# Fitting a helical minibinder to a bacterial DUF2247 protein

A proline at the start of a helix, with a tyrosine one turn further on, marks the site on this bacterial DUF2247 family protein. The binder was a 79-residue miniprotein.

Target sequence: MESQLLNNIIQKLQAIGFKINWTLLKIGYEGQDFLPKLISSNAISQYTECLVETMESDYELIVQLISPEDEMEFCEILEKLARDENVEQSIQQRKLRVYVVLEALETLPNDYFNGLLELTDTWVSLGLPDDCPHVVQGRNNTYTPQEYYTQDVFNSLLEKNKQWVRDEIEYIKSLEK

Starting binder: RRRRRFIFEIYFAQVMELLEMIEEIREKNGGDGEDQIEAALDLFDSGVEEFEDGDDDDFDDAMKFFRKVMRLILKVLNQ

Here is the predicted structure of the unmutated complex.
């Protein structure tokens, strides 16, 4: 596989095995709560080009996403496509959350200090959800900074983050069978 | 904005915990590491100022300052 495969979140989500739908694309385009804007209009247009040959209904709306007149038209079309498909938003949000954590793990600094900071940044940016595998120094624990910022803590939390990703992917895929 | 405030408050609390340990460190070390402590305090003030200026570049700079503070204080604590 070429190393120049698009730095396209949609292709990465597909490589994970997640189904792509308009609700997922809309949430990734707009950002939502603790999810940043992850998916560009260009990425959505490129994805749409790949779909056009296999779809008959809604062809005109989908073609307009490839070359919308302006951002307002793009947003209106995307909103309509997402609304009409009626899929669970919460599941699509979880897919995007997996992407964010997976990207953080793939680019993580090797040293324990910066590694722990980047893991903390990731989960704080995601809003410290109830299923967070990460531990933040001093929040709901008795770690001092000296106890927390060590190689052993980093190795432990890194593995918990990796396991969370594996478990979340498996769960999401089970819901889309 | 609300997300940045949330992130800032988490790191601000961590830095404050480290800064509170400085007084204990000063009493124990008899002045050793004071240059690093003073640099950390200056960086903390800079980080708060950058965050309060309020744009995206200022937020990133504020976080860089806080990380430097944490690194300096932890270095002194681990000596």
């Amino acid at each position: 596989m070429e190393s120049q495969l698009l730095n396209n979140i949609i292709q990465k989500l597909q490589a994970i095995g997640f189904k792509i739908n308009w609700t997922l694309l809309k949430i990734g385009y707009e950002g939502q709560d603790f999810l940043p804007k992850l998916i560009s209009s260009n990425a959505i247009s490129q994805y749409t080009e790949c779909l056009v040959e296999t779809m008959e209904s809604d062809y005109e709306l989908i073609v307009q996403l490839i070359s919308p007149e302006d951002e307002m038209e793009f947003c209106e079309i995307l909103e309509k496509l997402a609304r009409d498909e009626n899929v669970e938003q919460s599941i699509q949000q979880r897919k995007l959350r997996v992407y964010v954590v997976l990207e953080a793990l793939e680019t993580l600094p090797n040293d324990y200090f910066n590694g722990l900071l980047e893991l903390t940044d990731t989960w704080v940016s995601l809003g410290l959800p109830d299923d967070c595998p990460h531990v933040v120094q001093g929040r709901n624990n008795t770690y001092t900074p000296q106890e927390y910022y060590t190689q052993d803590v980093f190795n432990s939390l890194l593995e918990k983050n990796k396991q969370w990703v594996r478990d979340e992917i498996e769960y999401i895929k089970s819901l889309e069978k | 904005r609300r997300r940045r405030r949330f992130i800032f408050e988490i790191y601000f609390a961590q830095v404050m915990e480290l800064l509170e340990m400085i007084e204990e460190i000063r009493e124990k070390n008899g002045g050793d590491g004071e240059d690093q402590i003073e640099a950390a305090l200056d960086l903390f003030d800079s980080g708060v100022e950058e965050f309060e200026d309020g744009d995206d570049d200022d937020f990133d700079d504020a976080m860089k300052f806080f990380r430097k503070v944490m690194r300096l204080i932890l270095k002194v604590l681990n000596q």

That proline is the target's Pro145, and the tyrosine is Tyr149. At the start, binder helix 1 ran from the target's Phe34 past Val124 and Asp121 to Pro145, while helix 3 lay against Phe113, Leu117, Gln146 and Tyr149. All structures and changes in binding described here came from computation, and none was measured. Each variant was compared with its parent, the best design up to that point.

## The rims of the site

Changing arginine 3 to lysine and arginine 67 to tyrosine raised predicted affinity. In helix 1, Arg3 had only rested on the target's Phe34, whereas Lys3 also reached Ser125 and hydrogen-bonded to the Asp33 backbone. In helix 3, Tyr67 replaced salt bridges to the target's Glu118 and Asp121 with packing on Leu117 and a hydrogen bond to Asp121. Either edit could have been responsible, and both were carried forward.

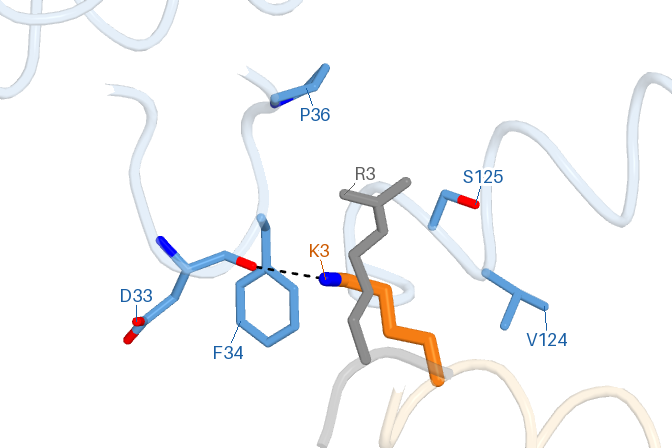
Arginine 3 to lysine near target Asp33, Phe34 and Ser125, with the old side chain gray, the new one orange and target residues blue. Each close-up shows one of several predicted models, with close polar atoms joined by dashes; the text follows the consensus of the predictions, so the two can differ.

A variant combining lysine 3 to arginine, leucine 18 to phenylalanine and leucine 74 to glutamine underperformed in silico. Arg3 lost the target's Asp33 and Ser125. Phe18 extended from Pro145 to the target's Phe113 and Tyr149, but Gln74 kept only Phe113, giving up Gln146 and Tyr149. A polar amide may suit that aromatic patch poorly, though the edits could not be separated.

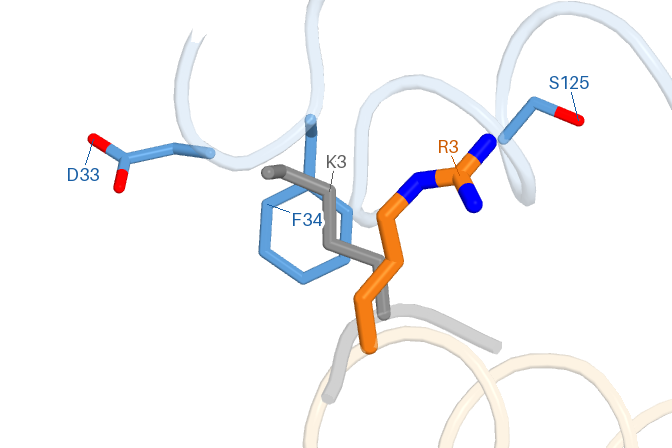
Lysine 3 to arginine near target Asp33, Phe34 and Ser125, with the old binder laid onto the new pose.

## The hydrophobic faces of helices 1 and 3

Together, phenylalanine 6 to isoleucine, isoleucine 10 to leucine and methionine 70 to alanine were predicted to destabilize the complex severely. No reliable pose emerged. In the parent, Phe6 had covered the target's Val124, Leu128 and Arg139, Ile10 had met Val136 and Arg139, and Met70 had lain on Phe113 and Tyr149. Shrinking or reshaping them all probably removed too much packing.

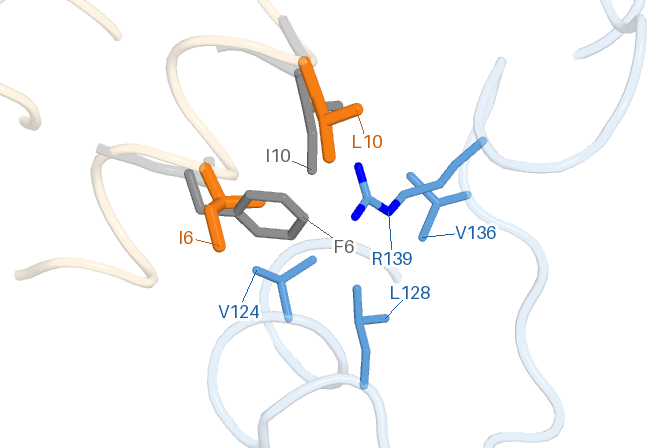
Phenylalanine 6 to isoleucine and isoleucine 10 to leucine, with target Val124, Leu128, Val136 and Arg139.

With leucine 18 to proline, predicted affinity fell sharply. Leu18 had packed against the target's Pro145, and the variant could not be placed with confidence. Proline lacks the backbone NH that a helix needs, so it may have distorted helix 1 as well as shortening the side chain.

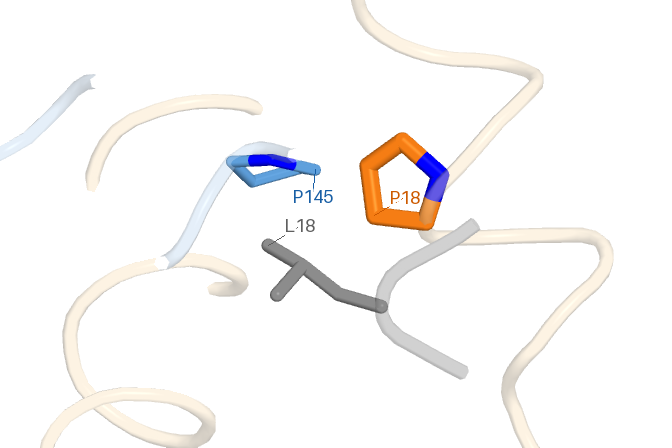
Leucine 18 to proline beside target Pro145.

Arginine 71 to alanine left the modelled interface essentially unchanged. Ala71 still touched the target's Phe113 but could not form the salt bridge to Asp111. That bridge apparently added little, as is common for exposed charge pairs. The parent was retained.

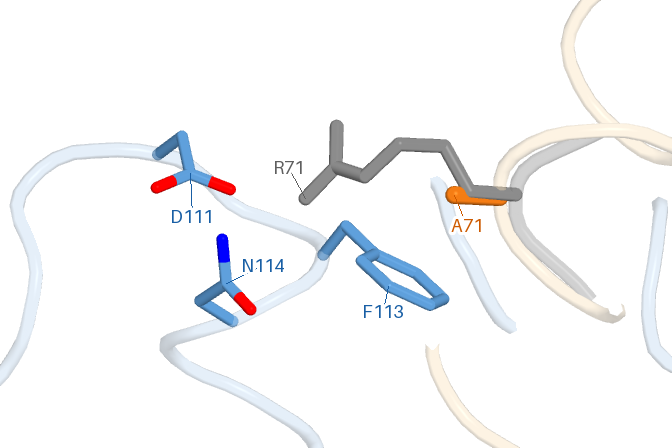
Arginine 71 to alanine near target Asp111, Phe113 and Asn114.

## Around the target's Gln137 and Pro145

The modelled interface deteriorated with glutamate 17 to tyrosine plus leucine 77 to methionine. Tyr17 added the target's Gln137 to the existing Pro145 contact, and Met77 sat on Gln146 as leucine had. Further along helix 1, binder Phe6 left Val124 and Arg139 for Phe34 and Gly127. The local gain may have come at the cost of that helix's fit.

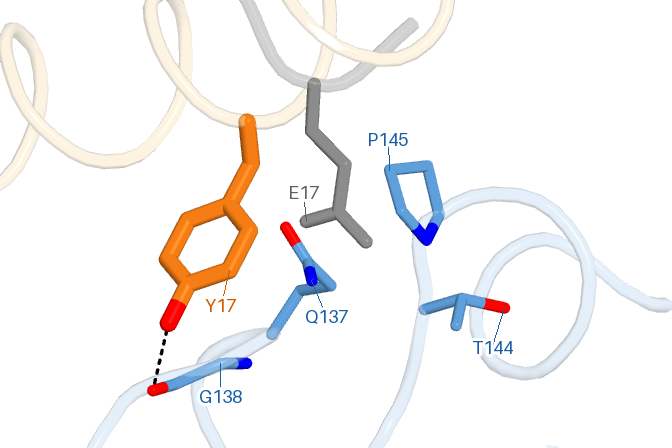
Glutamate 17 to tyrosine near target Gln137, Thr144 and Pro145.

Glutamate 17 to phenylalanine, on its own, underperformed badly in silico. Glu17 had leaned on the target's Pro145, and the variant gave no trustworthy pose. An aromatic ring may fit this partly polar edge poorly, although the contacts did not explain why this variant fared worse than the tyrosine one.

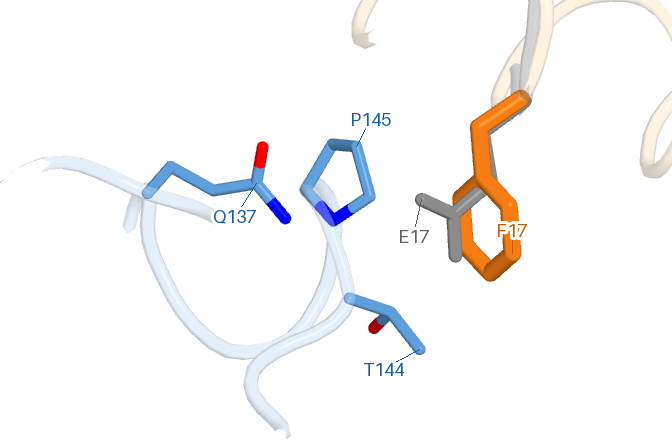
Glutamate 17 to phenylalanine near target Gln137, Thr144 and Pro145, with the variant laid onto the earlier design's pose.

Pairing phenylalanine 6 to glutamate with glutamine 14 to asparagine caused a steep fall in predicted affinity. The binding mode became uncertain. Glu6 put a charge where a ring had covered the target's Val124 and Leu128. Asn14, one carbon shorter, may have fallen short of the target's Tyr149, to which Gln14 had hydrogen-bonded while packing on Gln137.

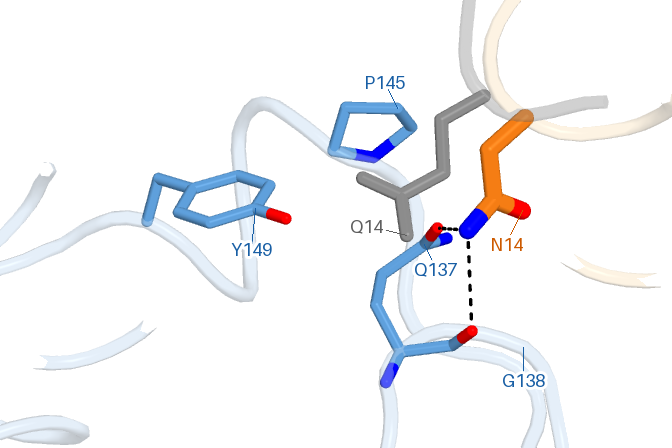
Glutamine 14 to asparagine near target Gln137, Pro145 and Tyr149.

## The middle of helix 1

Tyrosine 11 to isoleucine was predicted to stabilize the complex. Tyr11 had packed on the target's Leu117 and hydrogen-bonded to Asp121, while Ile11 only grazed Leu117. Binder Tyr67 lost its hydrogen bond to Asp121 too, but binder Arg4 gained a salt bridge to that aspartate and Ile7 packed against it. Removing the ring plausibly made room for these partners. This variant became the parent.

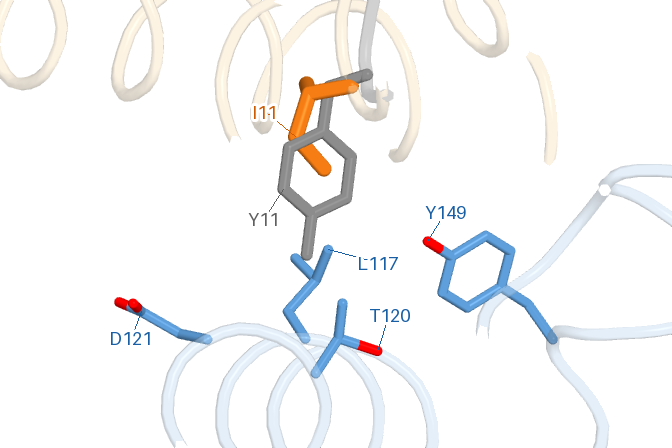
Tyrosine 11 to isoleucine near target Leu117, Thr120 and Asp121.

Leucine 18 to tryptophan made the modelled interface deteriorate greatly. Trp18 kept the target's Pro145, reached Tyr149 and hydrogen-bonded to Gln137. Elsewhere, however, binder Lys3 lost its bond to Asp33, Arg4 its bridge to Asp121, and Phe6 its hold on Val124. The bulky indole probably disturbed the seating of the whole helix.

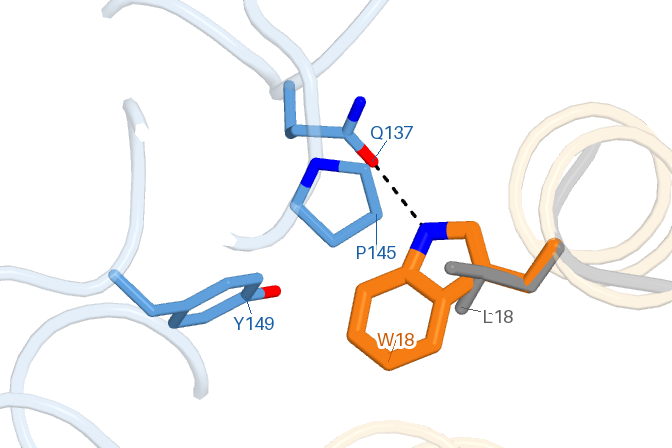
Leucine 18 to tryptophan near target Gln137, Pro145 and Tyr149, with the old binder laid onto the new pose.

## The flanks at Ser125, Phe113 and Gln146

A variant with lysine 3 to tyrosine, tyrosine 67 to valine and arginine 71 to glutamine outperformed its parent in silico. Tyr3 kept only packing on the target's Ser125, losing Phe34 and the backbone hydrogen bonds. Val67 added the target's Phe113 to Leu117, and Gln71 stayed on Phe113 without the Asp111 bridge. A compact nonpolar residue at 67 may suit that patch, but no edit was isolated. All three were carried forward.

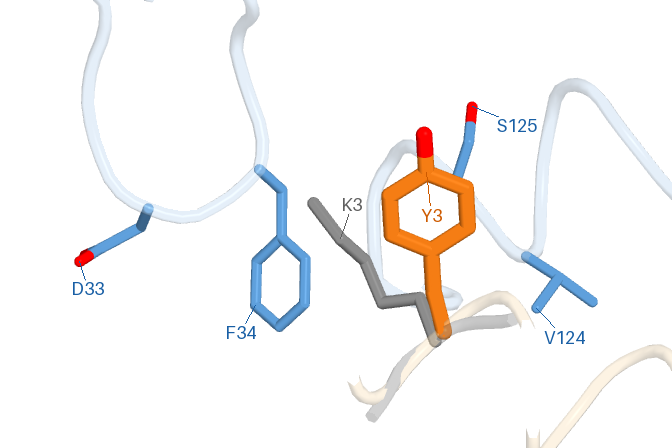
Lysine 3 to tyrosine near target Asp33, Phe34 and Ser125.

Predicted affinity held steady with tyrosine 3 to lysine, glutamate 17 to glutamine and asparagine 78 to glutamine. Lys3 regained the target's Phe34, Gln17 hydrogen-bonded to Gln137, and position 78 switched its hydrogen bond from Gln146 to Tyr112. Binder Ile7 and Gln14 lost some packing. These positions seemed tolerant, unless their effects cancelled, and the parent stayed.

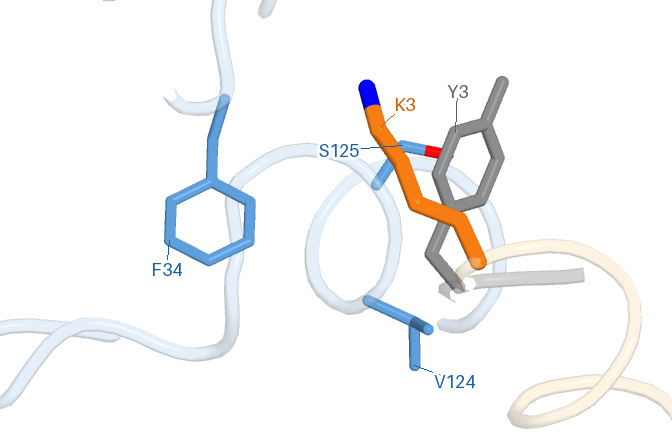
Tyrosine 3 to lysine near target Phe34, Val124 and Ser125.

Alone, glutamate 17 to glutamine performed about as well as the parent in silico and was not kept. Gln17 retained the target's Pro145 and again bonded to Gln137. Unlike the aromatic replacements, it preserved glutamate's size and polarity, which probably mattered more than charge.

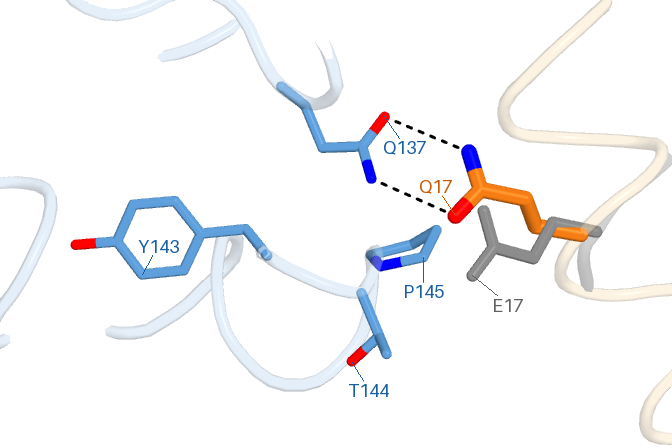
Glutamate 17 to glutamine near target Gln137, Thr144 and Pro145.

Methionine 21 to tryptophan lowered predicted affinity. Met21 had scarcely reached the target's Gln146, whereas Trp21 packed on both Pro145 and Gln146. The pose shifted: binder Tyr3 gained Asp33, but Arg4 lost Asp121, and Phe6 moved from Val124 and Arg139 to Phe34. As at position 18, extra bulk seemed to cost contacts at the far end of the helix.

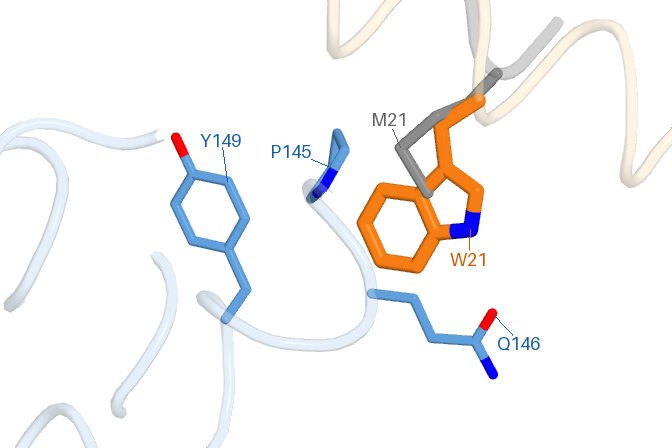
Methionine 21 to tryptophan near target Pro145, Gln146 and Tyr149, with the old binder laid onto the new pose.

Phenylalanine 6 to glutamate combined with methionine 21 to tryptophan was predicted to destabilize the complex greatly. Trp21 made the same contacts as before, and binder Arg4 again lost its salt bridge. Glu6 left the target's Val124 and Leu128 and merely brushed Arg139. Since tryptophan alone had cost less, losing the Phe6 ring probably caused the additional damage.

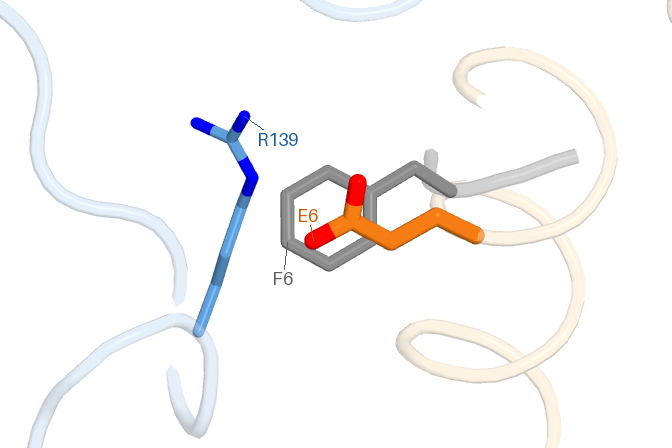
Phenylalanine 6 to glutamate beside target Arg139, with the old binder laid onto the new pose.

## What the target wants

The best design carried Tyr3, Ile11, Val67 and Gln71 in place of the starting residues. It far outperformed the start in silico, with a confidently predicted interface.

Final binder: RRYRRFIFEIIFAQVMELLEMIEEIREKNGGDGEDQIEAALDLFDSGVEEFEDGDDDDFDDAMKFFVKVMQLILKVLNQ

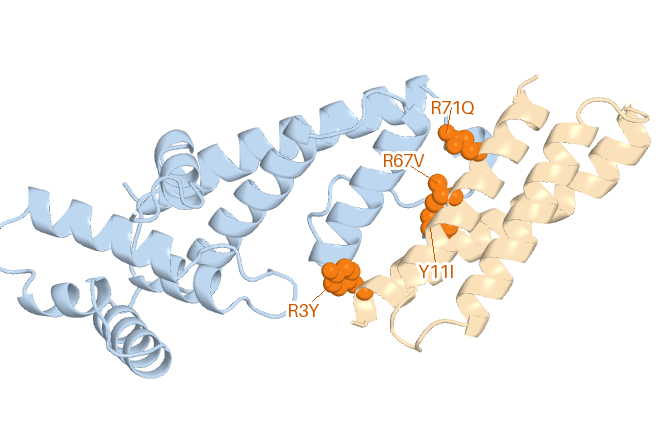
The whole final complex, with the target pale blue, the binder pale orange and side chains that differ from the start as orange spheres.

On helix 1, the predictions favored an aromatic ring at position 6 over the target's Val124, Leu128 and Arg139, supported by Ile7 and Ile10. They preferred isoleucine to tyrosine at 11, with binder Arg4 paired to the target's Asp121. Near the target's Pro145, they favored leucine at 18, glutamate or glutamine at 17, and retaining Gln14 for its hydrogen bond to Tyr149.

On helix 3, the favored design placed nonpolar Val67, Met70 and Leu74 against the target's Phe113, Leu117 and Tyr149, with Leu77 and Asn78 on Gln146. These positions, like 10 and 14, were edited only in combination or not at all, so their individual needs are less certain. Positions 3, 71 and 78 appeared more permissive.

The predictions disfavored a charge at 6, proline at 18 and large aromatic rings at 17, 18 or 21, where new local contacts repeatedly came with lost ones further along helix 1.